# Mutating an antibody Fv against a Bacteroidota phage protein

The target is a phage protein from Bacteroidota, possibly one domain of a longer chain.

Target sequence: MNIKLCYLYRDGANYKRYGKVVFENTSLLPLHKIGTAIIASLIEGEWFYAKKWNLPDLHFDKWDNEIDHDYHEYSGIEETEEQPTQGDISDFLKQISNEH

Starting antibody Fv, heavy chain (HC) and light chain (LC): VH: EVQLQQSGTVLARPGASVKMSCEASGYVSSNSKFHWVKQRPGQGLEWIGAIRLENGATSYIQKFKGKAKLTAVTSTTSVYMELSSLTNEDSAVYYCTLNALPRLIYYWGQGTLVTVSA VL: EIVLTQSPVTLSVTPGDSVSLSCRASRDIRGNLHWFQQTSHESPRLLIKYADELESGIPSRFSGSGSGTDFTLSINSVETEDFGMYFCQQVKQEPYTFGGGTKLEIK

Computed backbone of the complex, before any changes:
Amino acid sequence: MNIKLCYLYRDGANYKRYGKVVFENTSLLPLHKIGTAIIASLIEGEWFYAKKWNLPDLHFDKWDNEIDHDYHEYSGIEETEEQPTQGDISDFLKQISNEH
Amino acid sequence: EVQLQQSGTVLARPGASVKMSCEASGYVSSNSKFHWVKQRPGQGLEWIGAIRLENGATSYIQKFKGKAKLTAVTSTTSVYMELSSLTNEDSAVYYCTLNALPRLIYYWGQGTLVTVSA
Amino acid sequence: EIVLTQSPVTLSVTPGDSVSLSCRASRDIRGNLHWFQQTSHESPRLLIKYADELESGIPSRFSGSGSGTDFTLSINSVETEDFGMYFCQQVKQEPYTFGGGTKLEIK
């Protein structure tokens, strides 16, 4: 089973855009261990930089300095049969644990 | 982690002015706004105004226009509030705050107690 | 200015009770409302952001709902550490006004 990661962008006016990516799980890591590792890498338990995590940017088409910002929000993970859009989950977890 | 350190307790006489400070540590975006909030003893929270760190642009609620003056020093990531023509009504705790996202006040200083008495 | 009216002013309950606190805005603010808790002589802390999003580290017994002008903070099974003051804040536009607060106290 592959791993689907869901996330979102929320601007200062509370408009949201949702996204997802799919990782392989060739090491068969338990879902709860993956979730714990992701949460440990979040800013204030909430936020991350999509560029640093090599995830698609979810900003709206036009930047507005009064409401836009650089953070994205983690929503959760689940097992999936969908085709991978990213690499392996273990490589991803190594990458985000090194971002600070 | 962002932390806001405010200046210490102020004892002042009616008619005087007081200037208090707030210094941020940790990463603060240049586009961040600091917001000041008043709380009288046993009462609620009152938004005073905001200042954008990078350009010093200010906004105030009408009640505090001419009463409060906000300034910023980008190099030290510090903001200041001056209250003028003090009265007993100005006796309160004043909080310095900082947004984590636009329009999300997230970080709070410890507060500065101002006491105005004859 | 957008006026926020919180009710009740005081709510007296026994631990284990479930309660709802109201915040009503003088104009449509969509979901641009935050809830703060102040349970001691310390600075307020964020509980709920954007009307219904629980802040990280806040117990799941807290929840928020509403949109437009009518908002509710709910506490399912009040615990002793929950007694204190609760404030709503609108962030639709500056000035970012607060409600008058609701005091949650032990019966």

Every structure and every binding outcome in these notes was computed, and no experiment stands behind any of them.

## Candidate 1: LC G31->Y

With mutation LC G31->Y, target affinity was predicted to be much lower than with the parent sequence, which was kept. Residues are numbered sequentially along each chain, and G31 sits in CDR-L1. In the parent it made only marginal contact with target N14. No reliable placement was predicted for Y31, so its contacts cannot be described. A plausible reason is size: tyrosine is far bulkier than glycine, and the loop may not have had room for it.

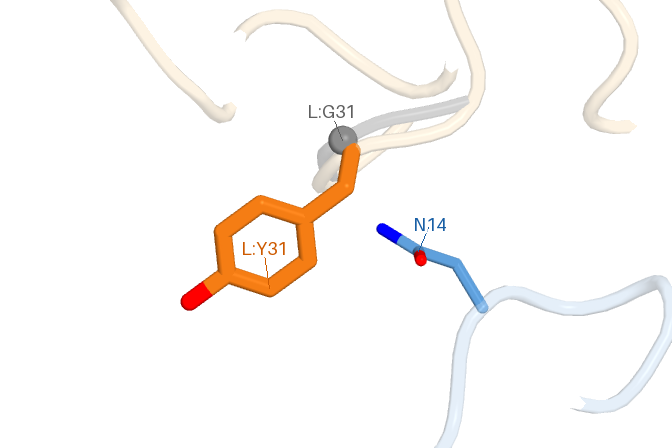
LC G31->Y near target N14, laid onto the parent's pose, with the old side chain in gray, the new one in orange and target residues in blue. Only one of the repeated predictions is pictured each time, with dashes for its possible hydrogen bonds; the text goes by what most predictions agree on, which may be fewer bonds.

## Candidate 2: LC Y50->L

Judged against the parent sequence, LC Y50->L was predicted to confer strongly diminished binding to the target, and it was dropped. Y50, in CDR-L2, packed against target R10 and N14. The interface with L50 could not be modelled with confidence. Leucine is greasy but has no aromatic ring, and the loss of that flat surface beside R10 probably mattered.

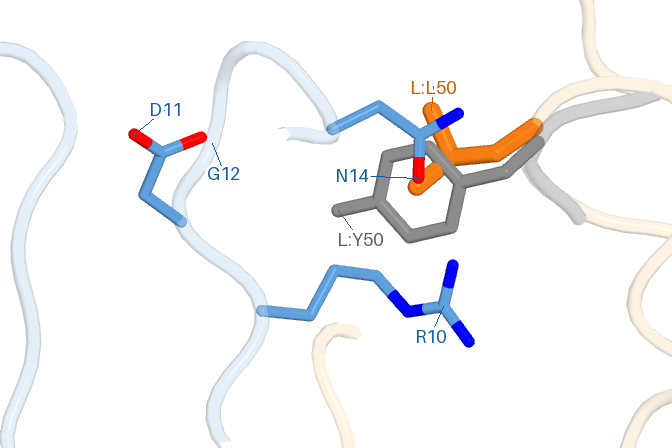
LC Y50->L, laid onto the parent's pose, with target R10, D11, G12 and N14.

## Candidate 3: HC A100->Y with LC R30->Q

The variant carrying HC A100->Y and LC R30->Q was predicted to be a weaker binder than the parent sequence, which stayed in place. A100, in CDR-H3, packed on target W47; Y100 kept that contact and added I43 and Y71. R30, in CDR-L1, had hydrogen-bonded to the backbone of target A13 and to Y15, and had packed on Y15. Q30 held no steady contact.

Elsewhere, LC E53 gained a salt bridge with target K16, while HC L104 lost its packing on W47 and the backbone of LC S56 lost its hydrogen bond to E46. The loss of arginine's contacts may have outweighed tyrosine's gains, but this pair cannot show which mutation did the harm.

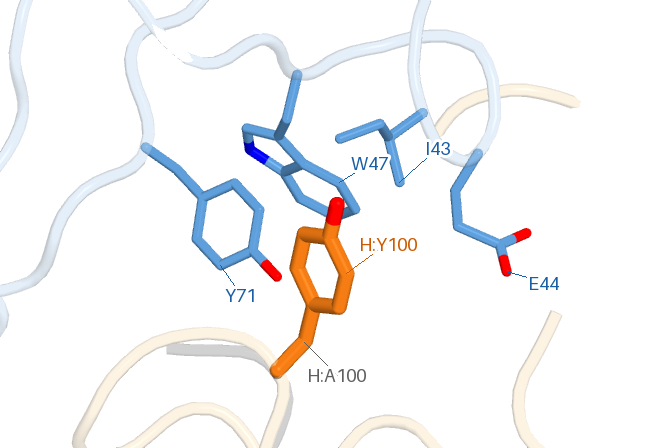
HC A100->Y with target I43, E44, W47 and Y71.

## Candidate 4: HC P102->H

For HC P102->H, target affinity was predicted to be much lower than for the parent sequence, so P102 remained. This CDR-H3 proline packed on target I67 and H69. No dependable pose emerged for H102. Histidine is more polar than proline and lacks its rigid ring, so it was probably a poorer partner for I67.

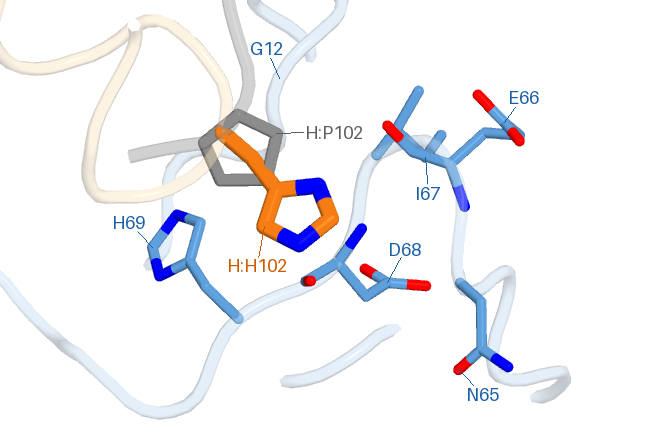
HC P102->H with target G12, N65, E66, I67, D68 and H69.

## Candidate 5: LC R30->F

Judged against the parent sequence, LC R30->F was predicted to confer much poorer binding to the target, and R30 was retained. As seen in candidate 3, R30 hydrogen-bonded to the backbone of target A13 and to Y15, and also lay against Y15. The placement of F30 was too uncertain to interpret. Phenylalanine could in principle stack on a tyrosine, but it cannot form arginine's side-chain hydrogen bonds, which is the likeliest reason for the drop.

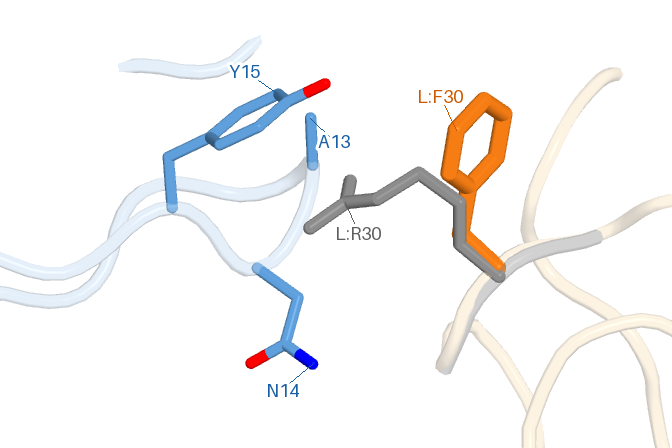
LC R30->F, laid onto the parent's pose, with target A13, N14 and Y15.

## Candidate 6: HC L101->F

The HC L101->F variant was predicted to be a much stronger binder than the parent sequence, and F101 was carried forward. L101, in CDR-H3, had packed on target W47, H69 and Y71. F101 kept W47 and H69, gave up Y71 and reached G12.

Other contacts shifted too. HC N31 moved its hydrogen bond from the backbone of target N65 to that of D68, HC P102 added packing on E66, and LC Y50 gained a hydrogen bond to the backbone of G12. The backbone hydrogen bond from LC S56 to E46 was lost. An aromatic ring probably suited the aromatic surroundings of W47 and H69 better than leucine did.

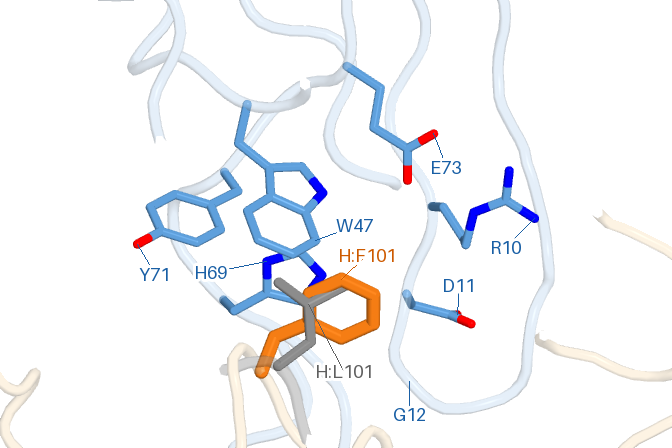
HC L101->F with target R10, D11, G12, W47, H69, Y71 and E73.

## Candidate 7: HC Y107->R

With HC Y107->R, target affinity was predicted to be much lower than with the parent sequence, now carrying F101. Y107 was kept. At the end of CDR-H3, it both hydrogen-bonded to target E44 and packed on it. An arginine facing a glutamate looks attractive on charge alone, yet no trustworthy pose was found for R107. Opposite charge apparently did not make up for the missing aromatic ring.

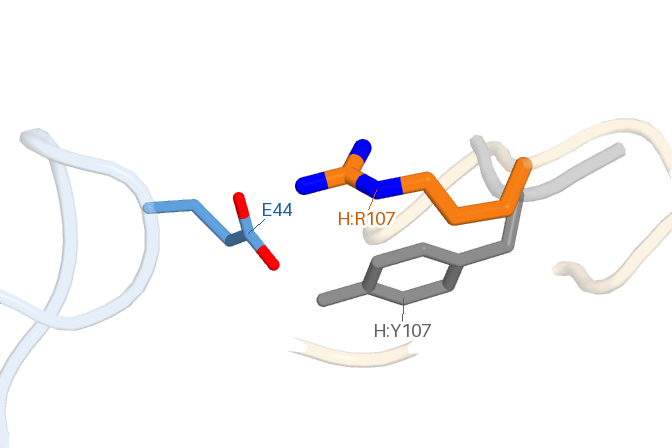
HC Y107->R, laid onto the parent's pose, with target E44.

## Candidate 8: LC Y50->L, in the F101 background

Judged against the new parent sequence, LC Y50->L was again predicted to confer strongly diminished binding to the target, and Y50 stayed. The tyrosine now had more to lose: it packed on target R10, G12 and N14 and hydrogen-bonded to the backbone of G12. As before, L50 gave no interpretable interface. Leucine offers neither an aromatic ring nor a hydroxyl, so this result alone could not say which feature counted.

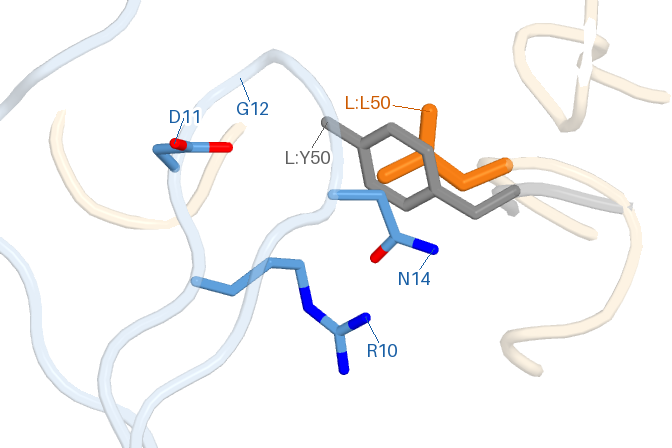
LC Y50->L, laid onto the parent's pose, with target R10, D11, G12 and N14.

## Candidate 9: HC A100->Y alone

The HC A100->Y variant was predicted to be a much weaker binder than the parent sequence, and A100 was kept. This time the mutation stood alone, so the predicted loss belongs to it in this background. Y100 actually touched more of the target than alanine did, packing on I43, E44 and Y71 as well as W47. In exchange, HC L104 lost its packing on W47 and LC Y50 its packing on G12. The larger side chain probably displaced neighbors that had been better placed.

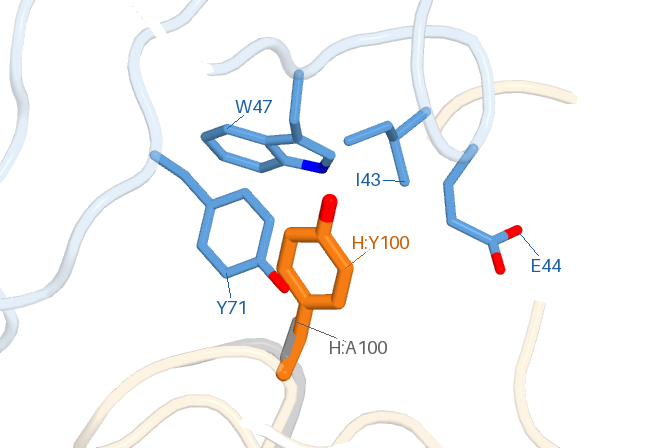
HC A100->Y, without a second mutation, with target I43, E44, W47 and Y71.

## Candidate 10: HC F101->I with HC R103->P

For HC F101->I combined with HC R103->P, target affinity was predicted to be much lower than for the parent sequence, which was retained. F101 packed on target G12, W47 and H69, and R103 packed on G12. Neither I101 nor P103 could be placed with confidence. The pair removed an aromatic ring and a long, charged side chain together, so the blame cannot be divided.

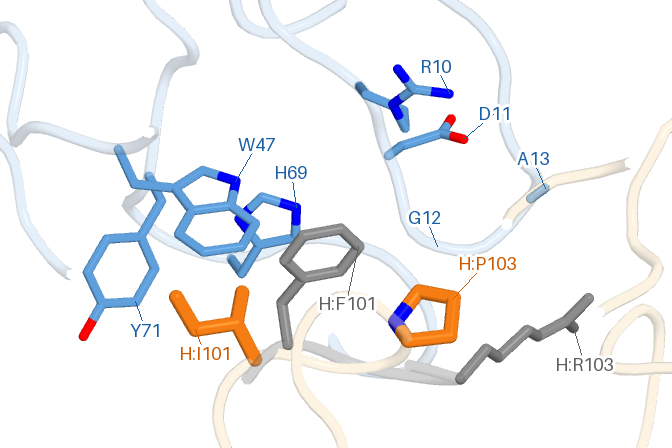
HC F101->I and R103->P with target R10, D11, G12, A13, W47, H69 and Y71.

## Candidate 11: LC G31->N

Judged against the parent sequence, LC G31->N was predicted to confer improved binding to the target, and N31 was carried forward. G31 had no steady contact, whereas LC N31 packed on target N14. HC R103 also gained packing on A13, and the backbone of LC S56 regained its hydrogen bond to E46. The separate asparagine HC N31 lost its hydrogen bond to the backbone of D68. A modest polar side chain probably suited the polar N14, where the much larger tyrosine of candidate 1 had fared badly.

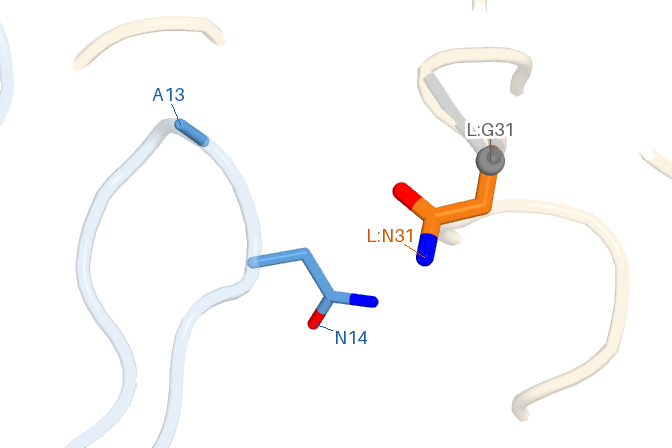
LC G31->N with target A13 and N14.

## Candidate 12: HC Y107->N

The HC Y107->N variant was predicted to be a much weaker binder than the parent sequence, so Y107 stayed. The tyrosine's hydrogen bond to target E44 and its packing there were both at stake, and N107 had no reliably predicted pose. Asparagine can hydrogen-bond, but it is small and not aromatic. Like arginine before it, it could not replace the ring.

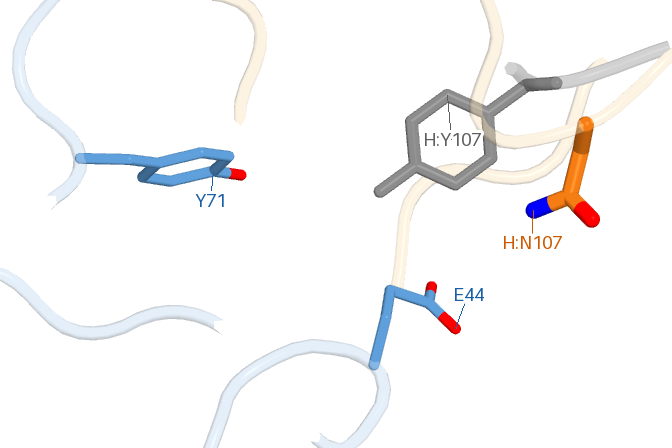
HC Y107->N, laid onto the parent's pose, with target E44 and Y71.

## Candidate 13: HC Y27->S with HC F101->W

With HC Y27->S and HC F101->W together, target affinity was predicted to be much lower than with the parent sequence, which was kept. Y27, in CDR-H1, only grazed target Y49, while F101 packed on G12, W47 and H69. Neither new residue settled into a credible pose. Tryptophan is larger than phenylalanine and may not have fitted, but with Y27 changed as well, that remains a guess.

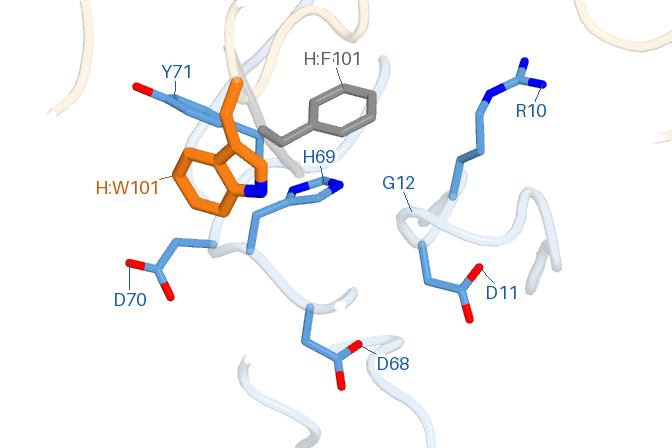
HC F101->W with target R10, D11, G12, D68, H69, D70 and Y71.

## Candidate 14: LC R30->G with LC Y50->S

Judged against the parent sequence, LC R30->G with LC Y50->S was predicted to confer much weaker binding to the target, and neither was adopted. R30 had hydrogen-bonded to the backbone of target A13 and packed on Y15; G30 had no steady contact. Y50 had packed on R10, G12 and N14 and hydrogen-bonded to the backbone of G12; S50 kept only N14. HC R103 also lost A13, HC L104 lost W47, and HC Y107 lost its hydrogen bond to E44. Two large side chains were cut down at once, which probably explains the drop, though not each one's share.

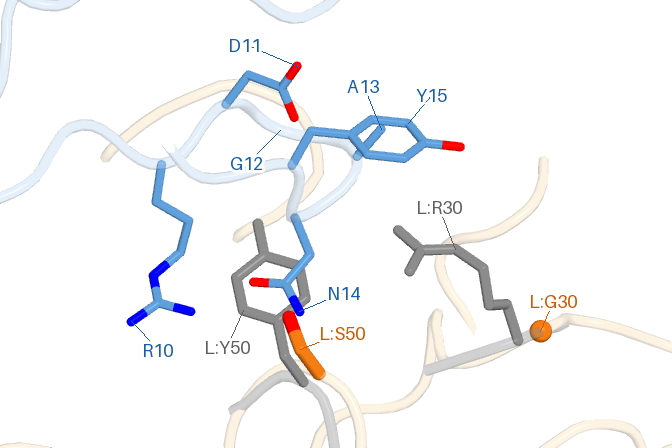
LC R30->G and Y50->S with target R10, D11, G12, A13, N14 and Y15.

## Candidate 15: LC Y50->F

The LC Y50->F variant was predicted to be no different from the parent sequence in binding, and the parent was kept. F50 held the packing on target R10, G12 and N14 but lost the hydrogen bond to the backbone of G12. HC R103 also lost its packing on A13. Since only the hydroxyl was removed, the ring appears to matter more than that hydrogen bond.

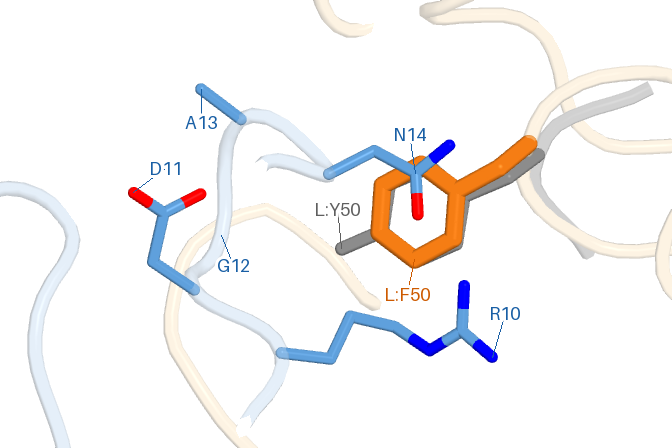
LC Y50->F with target R10, D11, G12, A13 and N14.

## Candidate 16: LC N32->L with LC E55->M

For LC N32->L combined with LC E55->M, target affinity was predicted to be higher than for the parent sequence, and both mutations were carried forward. N32, in CDR-L1, had made only marginal contact with target G12 and A13; L32 packed on A13. E55, in CDR-L2, had sat near target E46, negative beside negative; M55 packed on E46 and W47.

LC S56 gained a hydrogen bond to the backbone of G45. LC K49 packed on R10 despite their like charges. HC R103 lost A13 and HC L104 lost W47. Added nonpolar contact and relief of the E55–E46 repulsion are both plausible reasons, but the two were never separated.

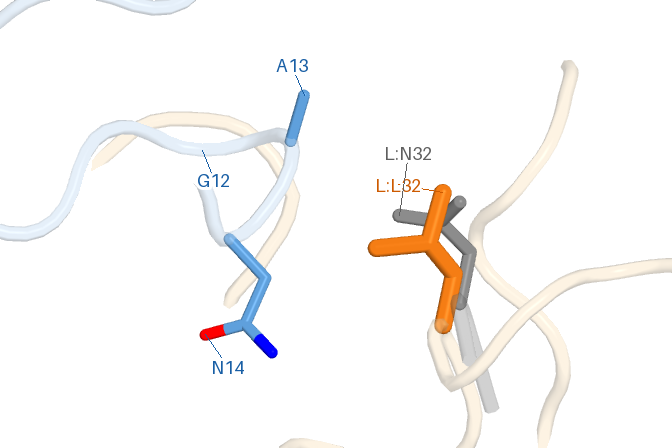
LC N32->L with target G12, A13 and N14.

## The final design

The overall best was the last candidate, carrying HC L101->F, LC G31->N, LC N32->L and LC E55->M. It was predicted to bind much more strongly than the starting design.

Final sequence: VH: EVQLQQSGTVLARPGASVKMSCEASGYVSSNSKFHWVKQRPGQGLEWIGAIRLENGATSYIQKFKGKAKLTAVTSTTSVYMELSSLTNEDSAVYYCTLNAFPRLIYYWGQGTLVTVSA VL: EIVLTQSPVTLSVTPGDSVSLSCRASRDIRNLLHWFQQTSHESPRLLIKYADELMSGIPSRFSGSGSGTDFTLSINSVETEDFGMYFCQQVKQEPYTFGGGTKLEIK

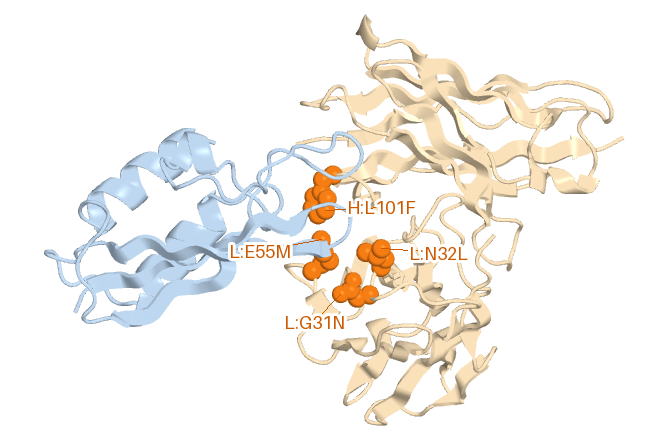
The whole final complex, with the target in pale blue, the binder in pale orange and the side chains that differ from the start as orange spheres.

## What this target wants from a binder

The predictions favor a CDR-H3 that presents a compact nonpolar and aromatic surface. At HC 101, phenylalanine against target G12, W47 and H69 was preferred to leucine; isoleucine and tryptophan fared badly, but only alongside other mutations. Position 100 should stay small, since tyrosine was predicted to hurt even while adding contacts. Proline suited 102, and tyrosine suited 107 beside E44, where arginine and asparagine both failed in prediction.

On the light chain, position 50 calls for an aromatic ring over R10, G12 and N14: tyrosine and phenylalanine were predicted to be equivalent, and leucine much worse. Arginine is favored at 30, near A13 and Y15; phenylalanine alone was predicted to be far worse, and the glutamine and glycine results came from pairs. Asparagine suited 31, near N14, while tyrosine did not. Leucine at 32 and methionine at 55 are supported only as a pair.

Charge also deserves attention. The final model pairs HC R52 with target E66, LC E53 with R10 and LC K49 with E46. None of these three was mutated, so keeping them is prudent rather than proven. The predictions advise against bulk at HC 100 and the loss of the rings at HC 107 and LC 50. A negative charge facing E46 is also best avoided, though that advice rests on a paired change. Above all, a longer list of contacts did not guarantee a better predicted binder.